# Tuning an antibody against a DUF7674 protein

The target, a DUF7674 domain-containing protein from Actinomycetota: MSASTVAAIGGLVDAHRELTPVLAEHLQDNDGELLPHLVMADIVRWLVDHRETDPEVCQSILEWLEREYTRGPEDVRGLITVSGVELIPDPGQPGSELRDLLGPELKRVDPWLV

The starting antibody Fv: VH: QVQLQESGPGLVKPSETLSLTCTVSGFSSDYYRLHWVRQAPGKGLEWLGVIILLEDELYNTPFTSRLTISVDTSKNQFSLKLSSVTAADTAVYYCARQYSQRSEHWGQGTLVTVSS VL: EIVLTQSPDFQSVTPKEKVTITCRASQSVKNDLHWYQQKPDQSPKLLIKHANTLQSGIPSRFSGSGSGTDFTLTINSLEAEDAATYYCQQDYKFPWTFGQGTKLEIK

Here is the predicted structure of the unmutated complex.
Amino acid sequence: MSASTVAAIGGLVDAHRELTPVLAEHLQDNDGELLPHLVMADIVRWLVDHRETDPEVCQSILEWLEREYTRGPEDVRGLITVSGVELIPDPGQPGSELRDLLGPELKRVDPWLV
Amino acid sequence: QVQLQESGPGLVKPSETLSLTCTVSGFSSDYYRLHWVRQAPGKGLEWLGVIILLEDELYNTPFTSRLTISVDTSKNQFSLKLSSVTAADTAVYYCARQYSQRSEHWGQGTLVTVSS
Amino acid sequence: EIVLTQSPDFQSVTPKEKVTITCRASQSVKNDLHWYQQKPDQSPKLLIKHANTLQSGIPSRFSGSGSGTDFTLTINSLEAEDAATYYCQQDYKFPWTFGQGTKLEIK
Repeated sequence: MSASTVAAIGGLVDAHRELTPVLAEHLQDNDGELLPHLVMADIVRWLVDHRETDPEVCQSILEWLEREYTRGPEDVRGLITVSGVELIPDPGQPGSELRDLLGPELKRVDPWLV
Repeated sequence: QVQLQESGPGLVKPSETLSLTCTVSGFSSDYYRLHWVRQAPGKGLEWLGVIILLEDELYNTPFTSRLTISVDTSKNQFSLKLSSVTAADTAVYYCARQYSQRSEHWGQGTLVTVSS
Repeated sequence: EIVLTQSPDFQSVTPKEKVTITCRASQSVKNDLHWYQQKPDQSPKLLIKHANTLQSGIPSRFSGSGSGTDFTLTINSLEAEDAATYYCQQDYKFPWTFGQGTKLEIK
């Protein structure tokens, strides 16, 4: 892991306190170690689980990821791509509609929208 | 078309280091998860570890002290090193590349025997 | 670590029969449960992802069901080429794990 990817996860959770339980469970399960690609995957699972109950929070999280992708270093873009956008459920699965909330830069890395 | 091929010695002595290389053709460096999986003779599949985008290395718990996965992008190769081997490490070793949609490509596997 | 327990370990089956293989997870993996087929002397092949999504090129006689802790792989009309070992696999919680396998042989 890199300092940039750890900082990106920290920034995301700090901006969206609804994700604090996700990070807390991850740290508990991994002996206090933050593994950014695993946390990002769990955040996508959180978006799927809350897409109907917290649609505005889900949109805000995806907008945050769009901004961070646009301005962030290559390892942060990779984190958001590989363990974020690419883990949005395939068409026909519950949660695939989350891709409708992607901004223009994240749509370009979505394998179903390119 | 993505293709993977494992290579390395077929025989390793106990207490030494097992070293394997996986050569990936048709490889795009932008989007990969590269896994190592092994299978002892007559046994099931055991996930060993993964490297994600050349930076995050995740190892199965029993192997955290003995296993190293690395990548040489100039040769489109990734490698496994497993130190301090015993007969229990005798297995067929597979490399696998996973894409964004769980699109996967597996090598044919290479048998490594740990014996005196 | 999430343990995946398959049943049965082994089954000898007649062509055209319906075959059911189960996978039980020690804790919920939601739908992050995948099925692999491994024929003798071959590498594993992904059959079904996310509990029930059949992969391209896989015959429609294969299907998957379940969520949470209890999952089933079904082969509705077994063919001779289906003789293989079948594995479930989860990537919900690290470390990622395989079930112990279910070997199907043709009578």

The site is mostly helical. VH initially covers target H37 and V82, both chains meet target L38, and VL forms salt bridges with target E25, D29, R45 and D49. Numbering is sequential along each chain, and residues without a VH or VL label belong to the target.

Every structure and effect here is computed, by comparing predicted interfaces, and none is measured. Each variant is built on and compared with the best design so far, and its mutations carry forward only where stated.

## VH L to I at position 58, S to R at position 100

What do earlier branching and an added positive charge do?

Prediction: The modelled interaction gets weaker. VH R100 gains a salt bridge with E86, while VH I58 keeps L38 but loses L35. The lost packing may outweigh the new charge pair.

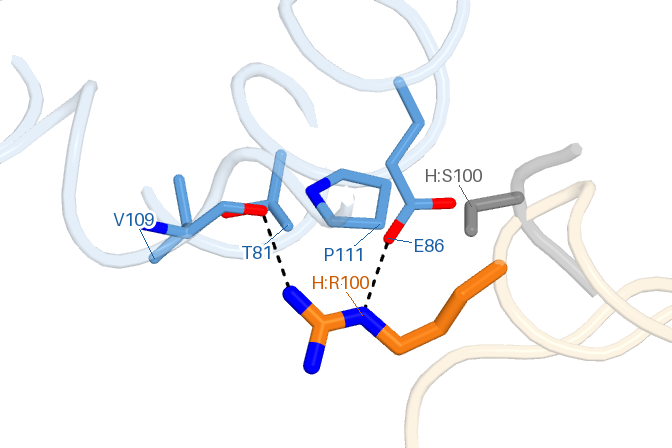
VH S to R at position 100 near E86 and P111, with the old side chain gray, the new orange and target residues blue. Only one of the repeated predictions is pictured each time, with dashes for its possible hydrogen bonds; the text follows the consensus of the predictions, so the two can differ.

## VH I to L at position 52; VL Y to N at position 92

How does an isomer swap combine with removing a ring?

Prediction: Predicted affinity holds about level. VH L52 keeps H37 and adds V82, while VL N92 loses packing and a backbone hydrogen bond with R45. Gains and losses may cancel.

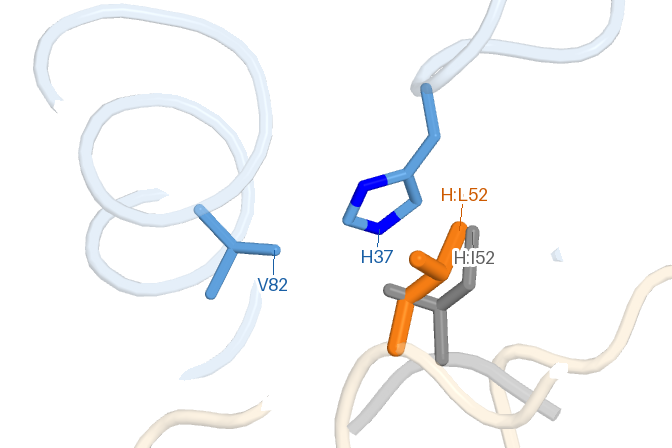
VH I to L at position 52, beside H37 and V82.

## VH D to G at position 56; VL Y to V at position 92

What happens when both side chains shrink?

Prediction: The variant underperforms badly in silico. VH D56 normally hydrogen-bonds to H37 and the M1 backbone, and VL Y92 lies against R45. The variant cannot be placed reliably, so its contacts are unknown.

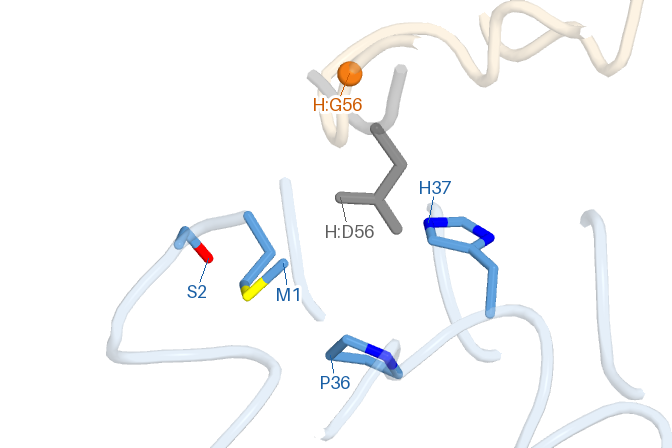
VH D to G at position 56, near M1 and H37.

## VH D to F at position 56; VL Y to Q at position 92

What if VH gains a ring and VL loses one?

Prediction: Predicted affinity falls. VH F56 rests against M1, L35 and H37 but lacks aspartate's hydrogen bonds, and VL Q92 only grazes R45. Extra packing apparently does not compensate.

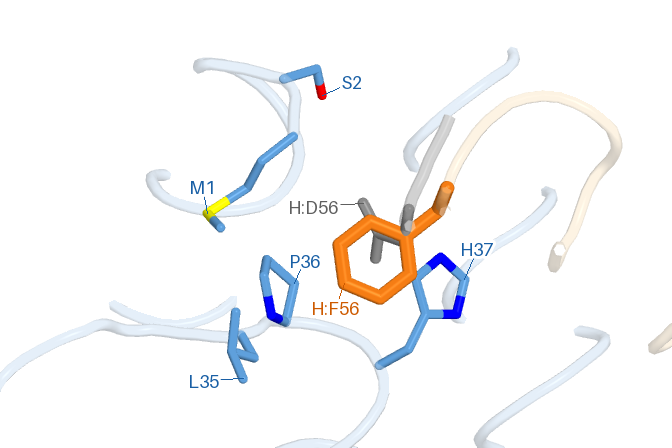
VH D to F at position 56, with M1, L35 and H37.

## VH R to E at position 33, E to T at position 55

What follows from reversing one charge and removing another?

Prediction: The modelled interaction gets much weaker. The mutations replace hydrogen-bonding groups: VH R33 reaches S83 and the V82 backbone, and VH E55 reaches H37. No trustworthy arrangement emerges to show what their replacements do.

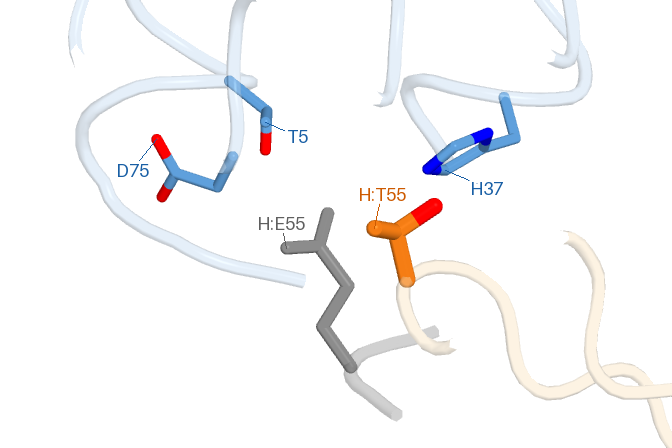
VH E to T at position 55, overlaid on the earlier design's pose near T5, H37 and D75.

## VL Y to R at position 92, F to D at position 94

How do charges compare with aromatic rings in CDR-L3?

Prediction: Predicted affinity falls steeply. VL R92 keeps R45 and adds a salt bridge to D49, but VL D32 loses its bridge to R45. VL D94 puts a carboxylate against nonpolar L38, probably a poor substitute for a ring.

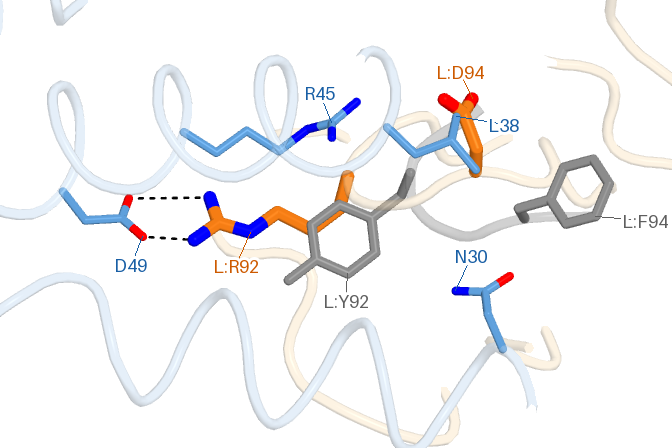
VL Y to R at position 92 and F to D at position 94, with L38, R45 and D49.

## VH R to N at position 33; VL D to S at position 32

Can neutral polar groups stand in for charges?

Prediction: In silico, this pair underperforms by a wide margin. VH N33 loses the hydrogen bonds to V82 and S83, and VL S32 reduces the R45 salt bridge to a hydrogen bond. Both reach and charge may matter.

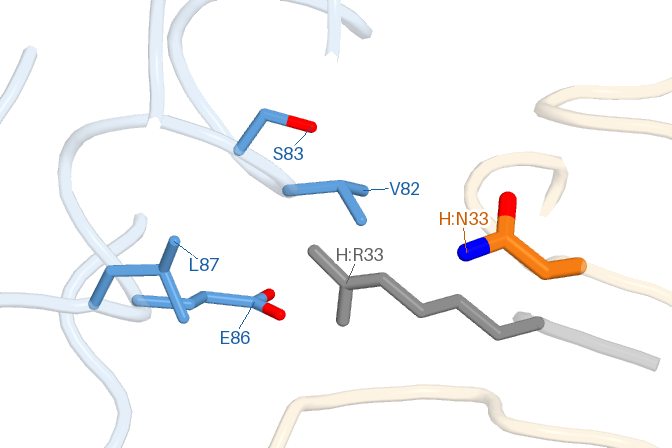
VH R to N at position 33, near V82 and S83.

## VH Y to V at position 31; VL F to I at position 94

What if branched side chains replace two rings?

Prediction: The modelled interaction weakens greatly. VH V31 loses tyrosine's contact with T81. VL I94 still meets L38, but nearby VL Y92 loses its backbone bond to R45, suggesting that shape matters in this loop.

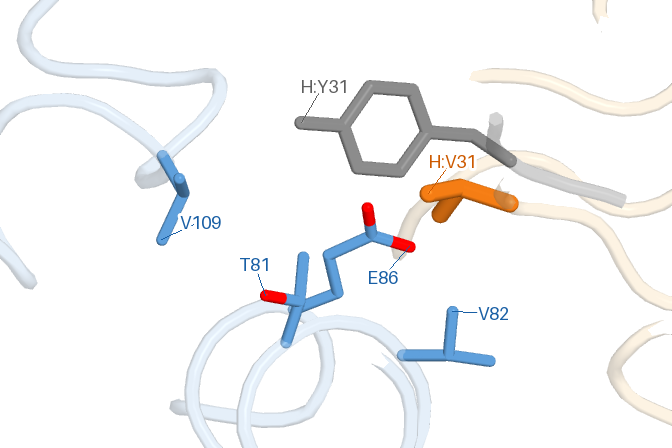
VH Y to V at position 31, near T81 and V82.

## VH E to R at position 55, D to L at position 56

How does CDR-H2 fare without these two acids?

Prediction: Predicted affinity drops sharply. VH R55 ends the like-charge encounter with D75, and VH L56 still touches M1 and H37. However, both positions lose their hydrogen bonds to H37, plausibly the greater cost.

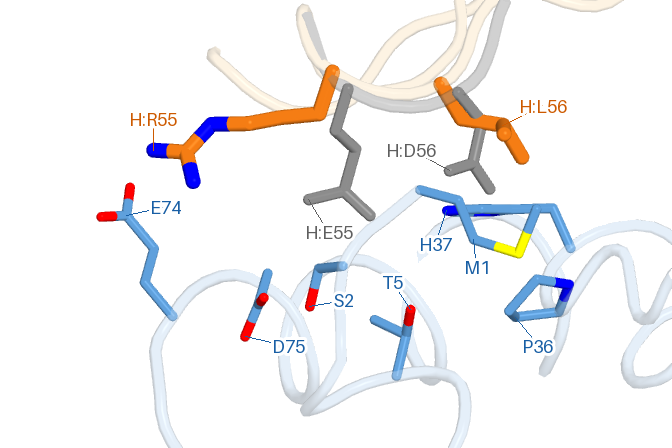
VH E to R at position 55 and D to L at position 56, with M1, H37 and D75.

## VH I to H at position 52, Q to M at position 101

What if one position gains polarity and another loses it?

Prediction: The variant underperforms in silico. VH H52 retains packing with H37, and VH M101 lies against L87 where glutamine only brushes D90. These contacts do not explain the decline.

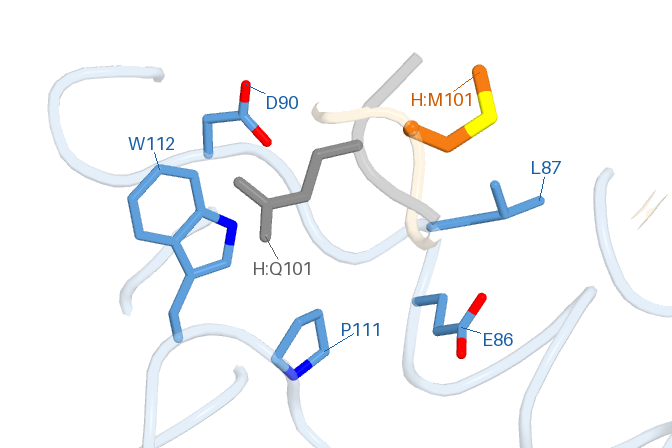
VH Q to M at position 101, near L87 and D90.

## VH R to M at position 33; VL Y to W at position 92

What do an uncharged chain and a larger ring bring?

Prediction: A much weaker modelled interaction results. Methionine cannot reproduce arginine's hydrogen bonds to V82 and S83. The complex is too uncertain to tell whether VL W92 keeps tyrosine's place against R45.

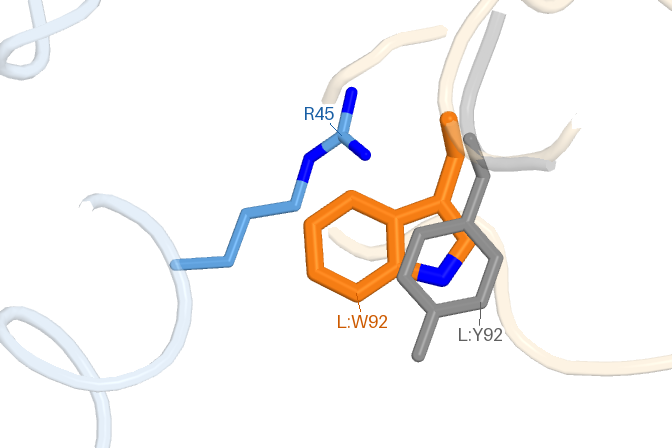
VL Y to W at position 92, with R45.

## VH S to R at position 100; VL Y to D at position 92

How does this arginine fare alongside a new acid?

Prediction: Predicted affinity falls a long way. VH R100 now meets P111 without bridging to E86. VL D92 loses tyrosine's packing and backbone bond with R45, and VL K93 loses D29, suggesting a disturbed CDR-L3.

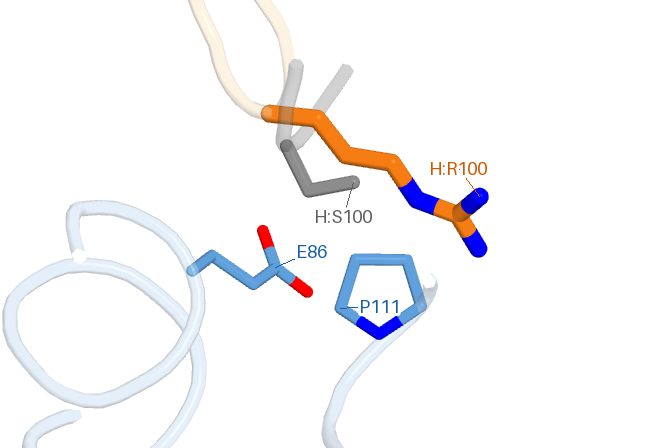
VH S to R at position 100, beside E86 and P111.

## VH Y to R at position 99; VL F to Y at position 94

What do a positive charge and an extra hydroxyl change?

Prediction: Predicted affinity rises, and both mutations carry forward. VH Y99 has no stable target contact, whereas VH R99 forms a salt bridge with E86. VL Y94 preserves ring packing against L38, and VH Q101 gains a hydrogen bond to the L87 backbone. The salt bridge is a plausible contributor, though neither mutation is tested alone.

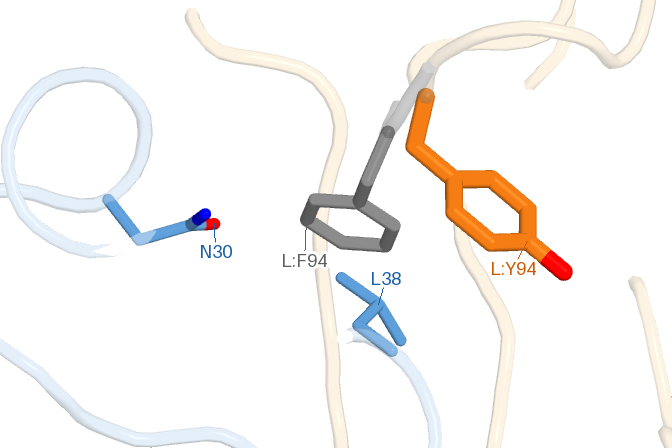
VL F to Y at position 94, near N30 and L38.

## VH L to V at position 53; VL W to F at position 96

What does trimming two hydrophobic residues do?

Prediction: The variant underperforms heavily in silico. VH V53 loses leucine's contacts with H37, G78 and V82, and the antibody shifts. Neither ring at VL position 96 makes much target contact in this background, so valine's shorter reach may be the larger problem.

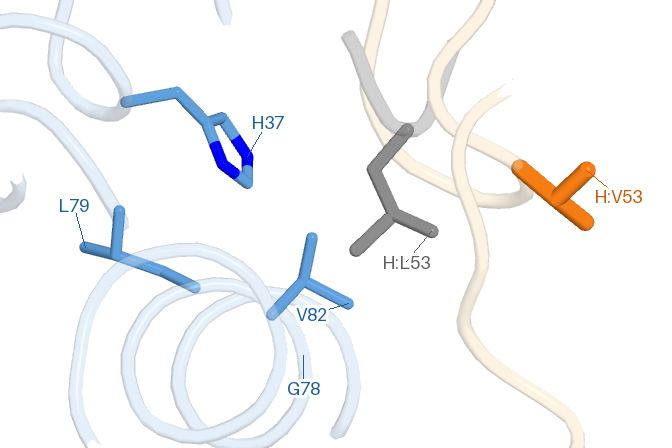
VH L to V at position 53, with H37, G78 and V82.

## VH Y to M at position 31, S to G at position 100

What happens with more flexible residues in two loops?

Prediction: The modelled interaction gets stronger, and both mutations are kept. VH position 31 has no lasting target contact before or after. VH G100 gives up serine's packing with E86, while VH R99 settles against E86 and VH Q101 against P89. Glycine may help its neighbours fit, though its effect is not isolated and some contacts disappear, including the VH R33 bond to V82.

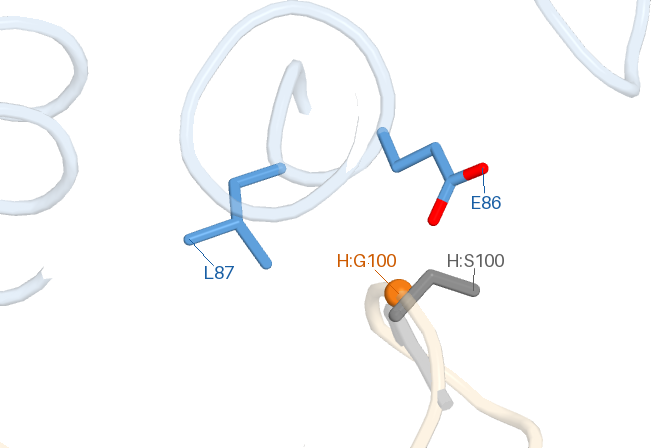
VH S to G at position 100, near E86 and L87.

## VH R to E at position 33, L to V at position 53

How do these mutations behave together in the updated design?

Prediction: Predicted affinity plunges. VH V53 again loses H37, G78 and V82, and VH E55 loses its bond to H37. VH E33 gives up only glancing contacts, so the shortened leucine is again a suspect.

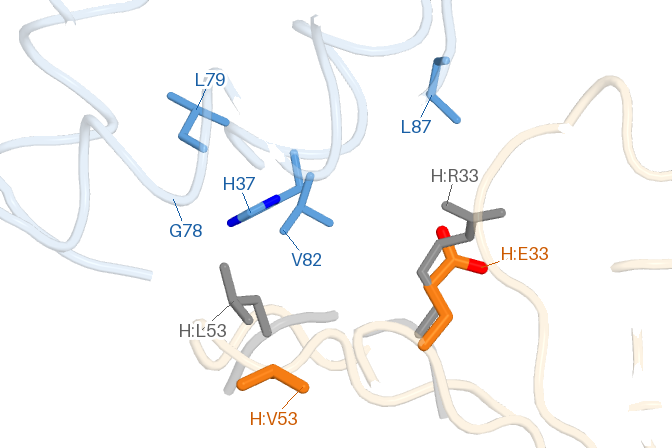
VH R to E at position 33 and L to V at position 53, with H37, V82 and L87.

## VH Y to H at position 32, L to H at position 58

What do two histidines offer?

Prediction: The modelled interaction weakens. VH H32 trades V82 packing for a hydrogen bond to E86, and VH H58 keeps L38 but loses L35. New polar contacts apparently fail to repay the lost packing.

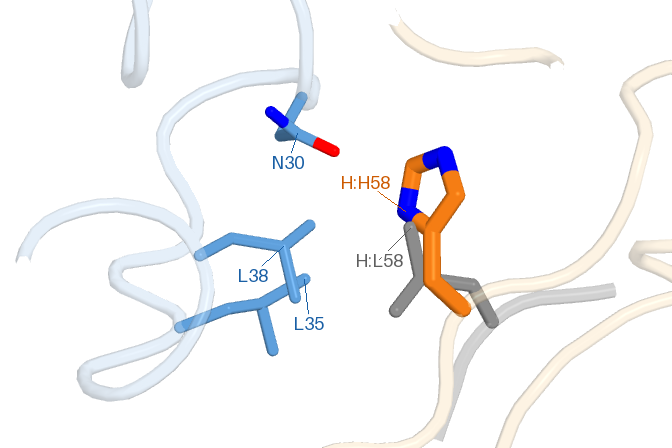
VH L to H at position 58, near L35 and L38.

## VH L to Y at position 58; VL D to N at position 91

What comes of adding a ring and neutralizing an acid?

Prediction: This variant falls far short in silico. VH Y58 keeps L35 and L38 and adds H37, but VL N91 loses the backbone bond to R45. VH E55 and VH D56 also lose contacts, perhaps crowded by the ring.

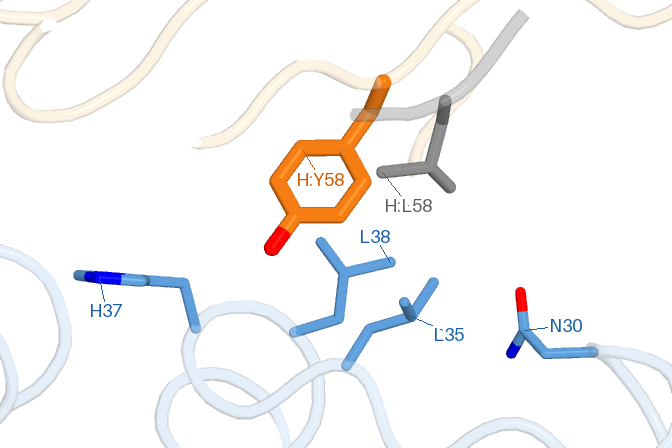
VH L to Y at position 58, with L35, H37 and L38.

## The resulting design

The best design overall: VH: QVQLQESGPGLVKPSETLSLTCTVSGFSSDMYRLHWVRQAPGKGLEWLGVIILLEDELYNTPFTSRLTISVDTSKNQFSLKLSSVTAADTAVYYCARQRGQRSEHWGQGTLVTVSS VL: EIVLTQSPDFQSVTPKEKVTITCRASQSVKNDLHWYQQKPDQSPKLLIKHANTLQSGIPSRFSGSGSGTDFTLTINSLEAEDAATYYCQQDYKYPWTFGQGTKLEIK

It carries VH Y to M at position 31, Y to R at position 99 and S to G at position 100, plus VL F to Y at position 94. Its interface is confidently modelled, and it far outperforms the start in silico.

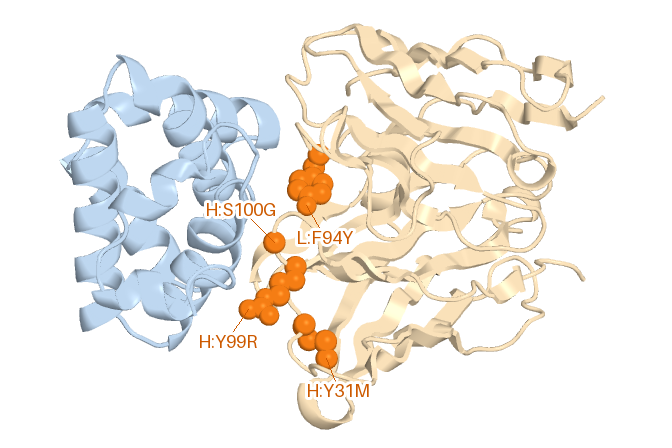
The final complex, with the target pale blue, the binder pale orange and mutated side chains as orange spheres.

## What this target wants

The predictions favor hydrogen-bonding acids at VH positions 55 and 56 beside H37, surrounded by hydrophobic packing: VH L53 against G78 and V82, VH L58 against L35 and L38, and an aromatic ring at VL position 94 against L38. They also favor complementary charges, with VH R99 facing E86, VL D32 facing R45, and the unvaried VH R102, VL K30 and VL K93 facing other target acids. Glycine appears to suit VH position 100 better than arginine.

Because mutations come in pairs, individual preferences remain inferences. The predictions argue against shortening VH L53, replacing VH R33, removing the acids beside H37 or placing a charge at VL position 94. They generally favor keeping the backbone bonds from VL D91 and VL Y92 to R45, although the variant with VL N92 breaks even.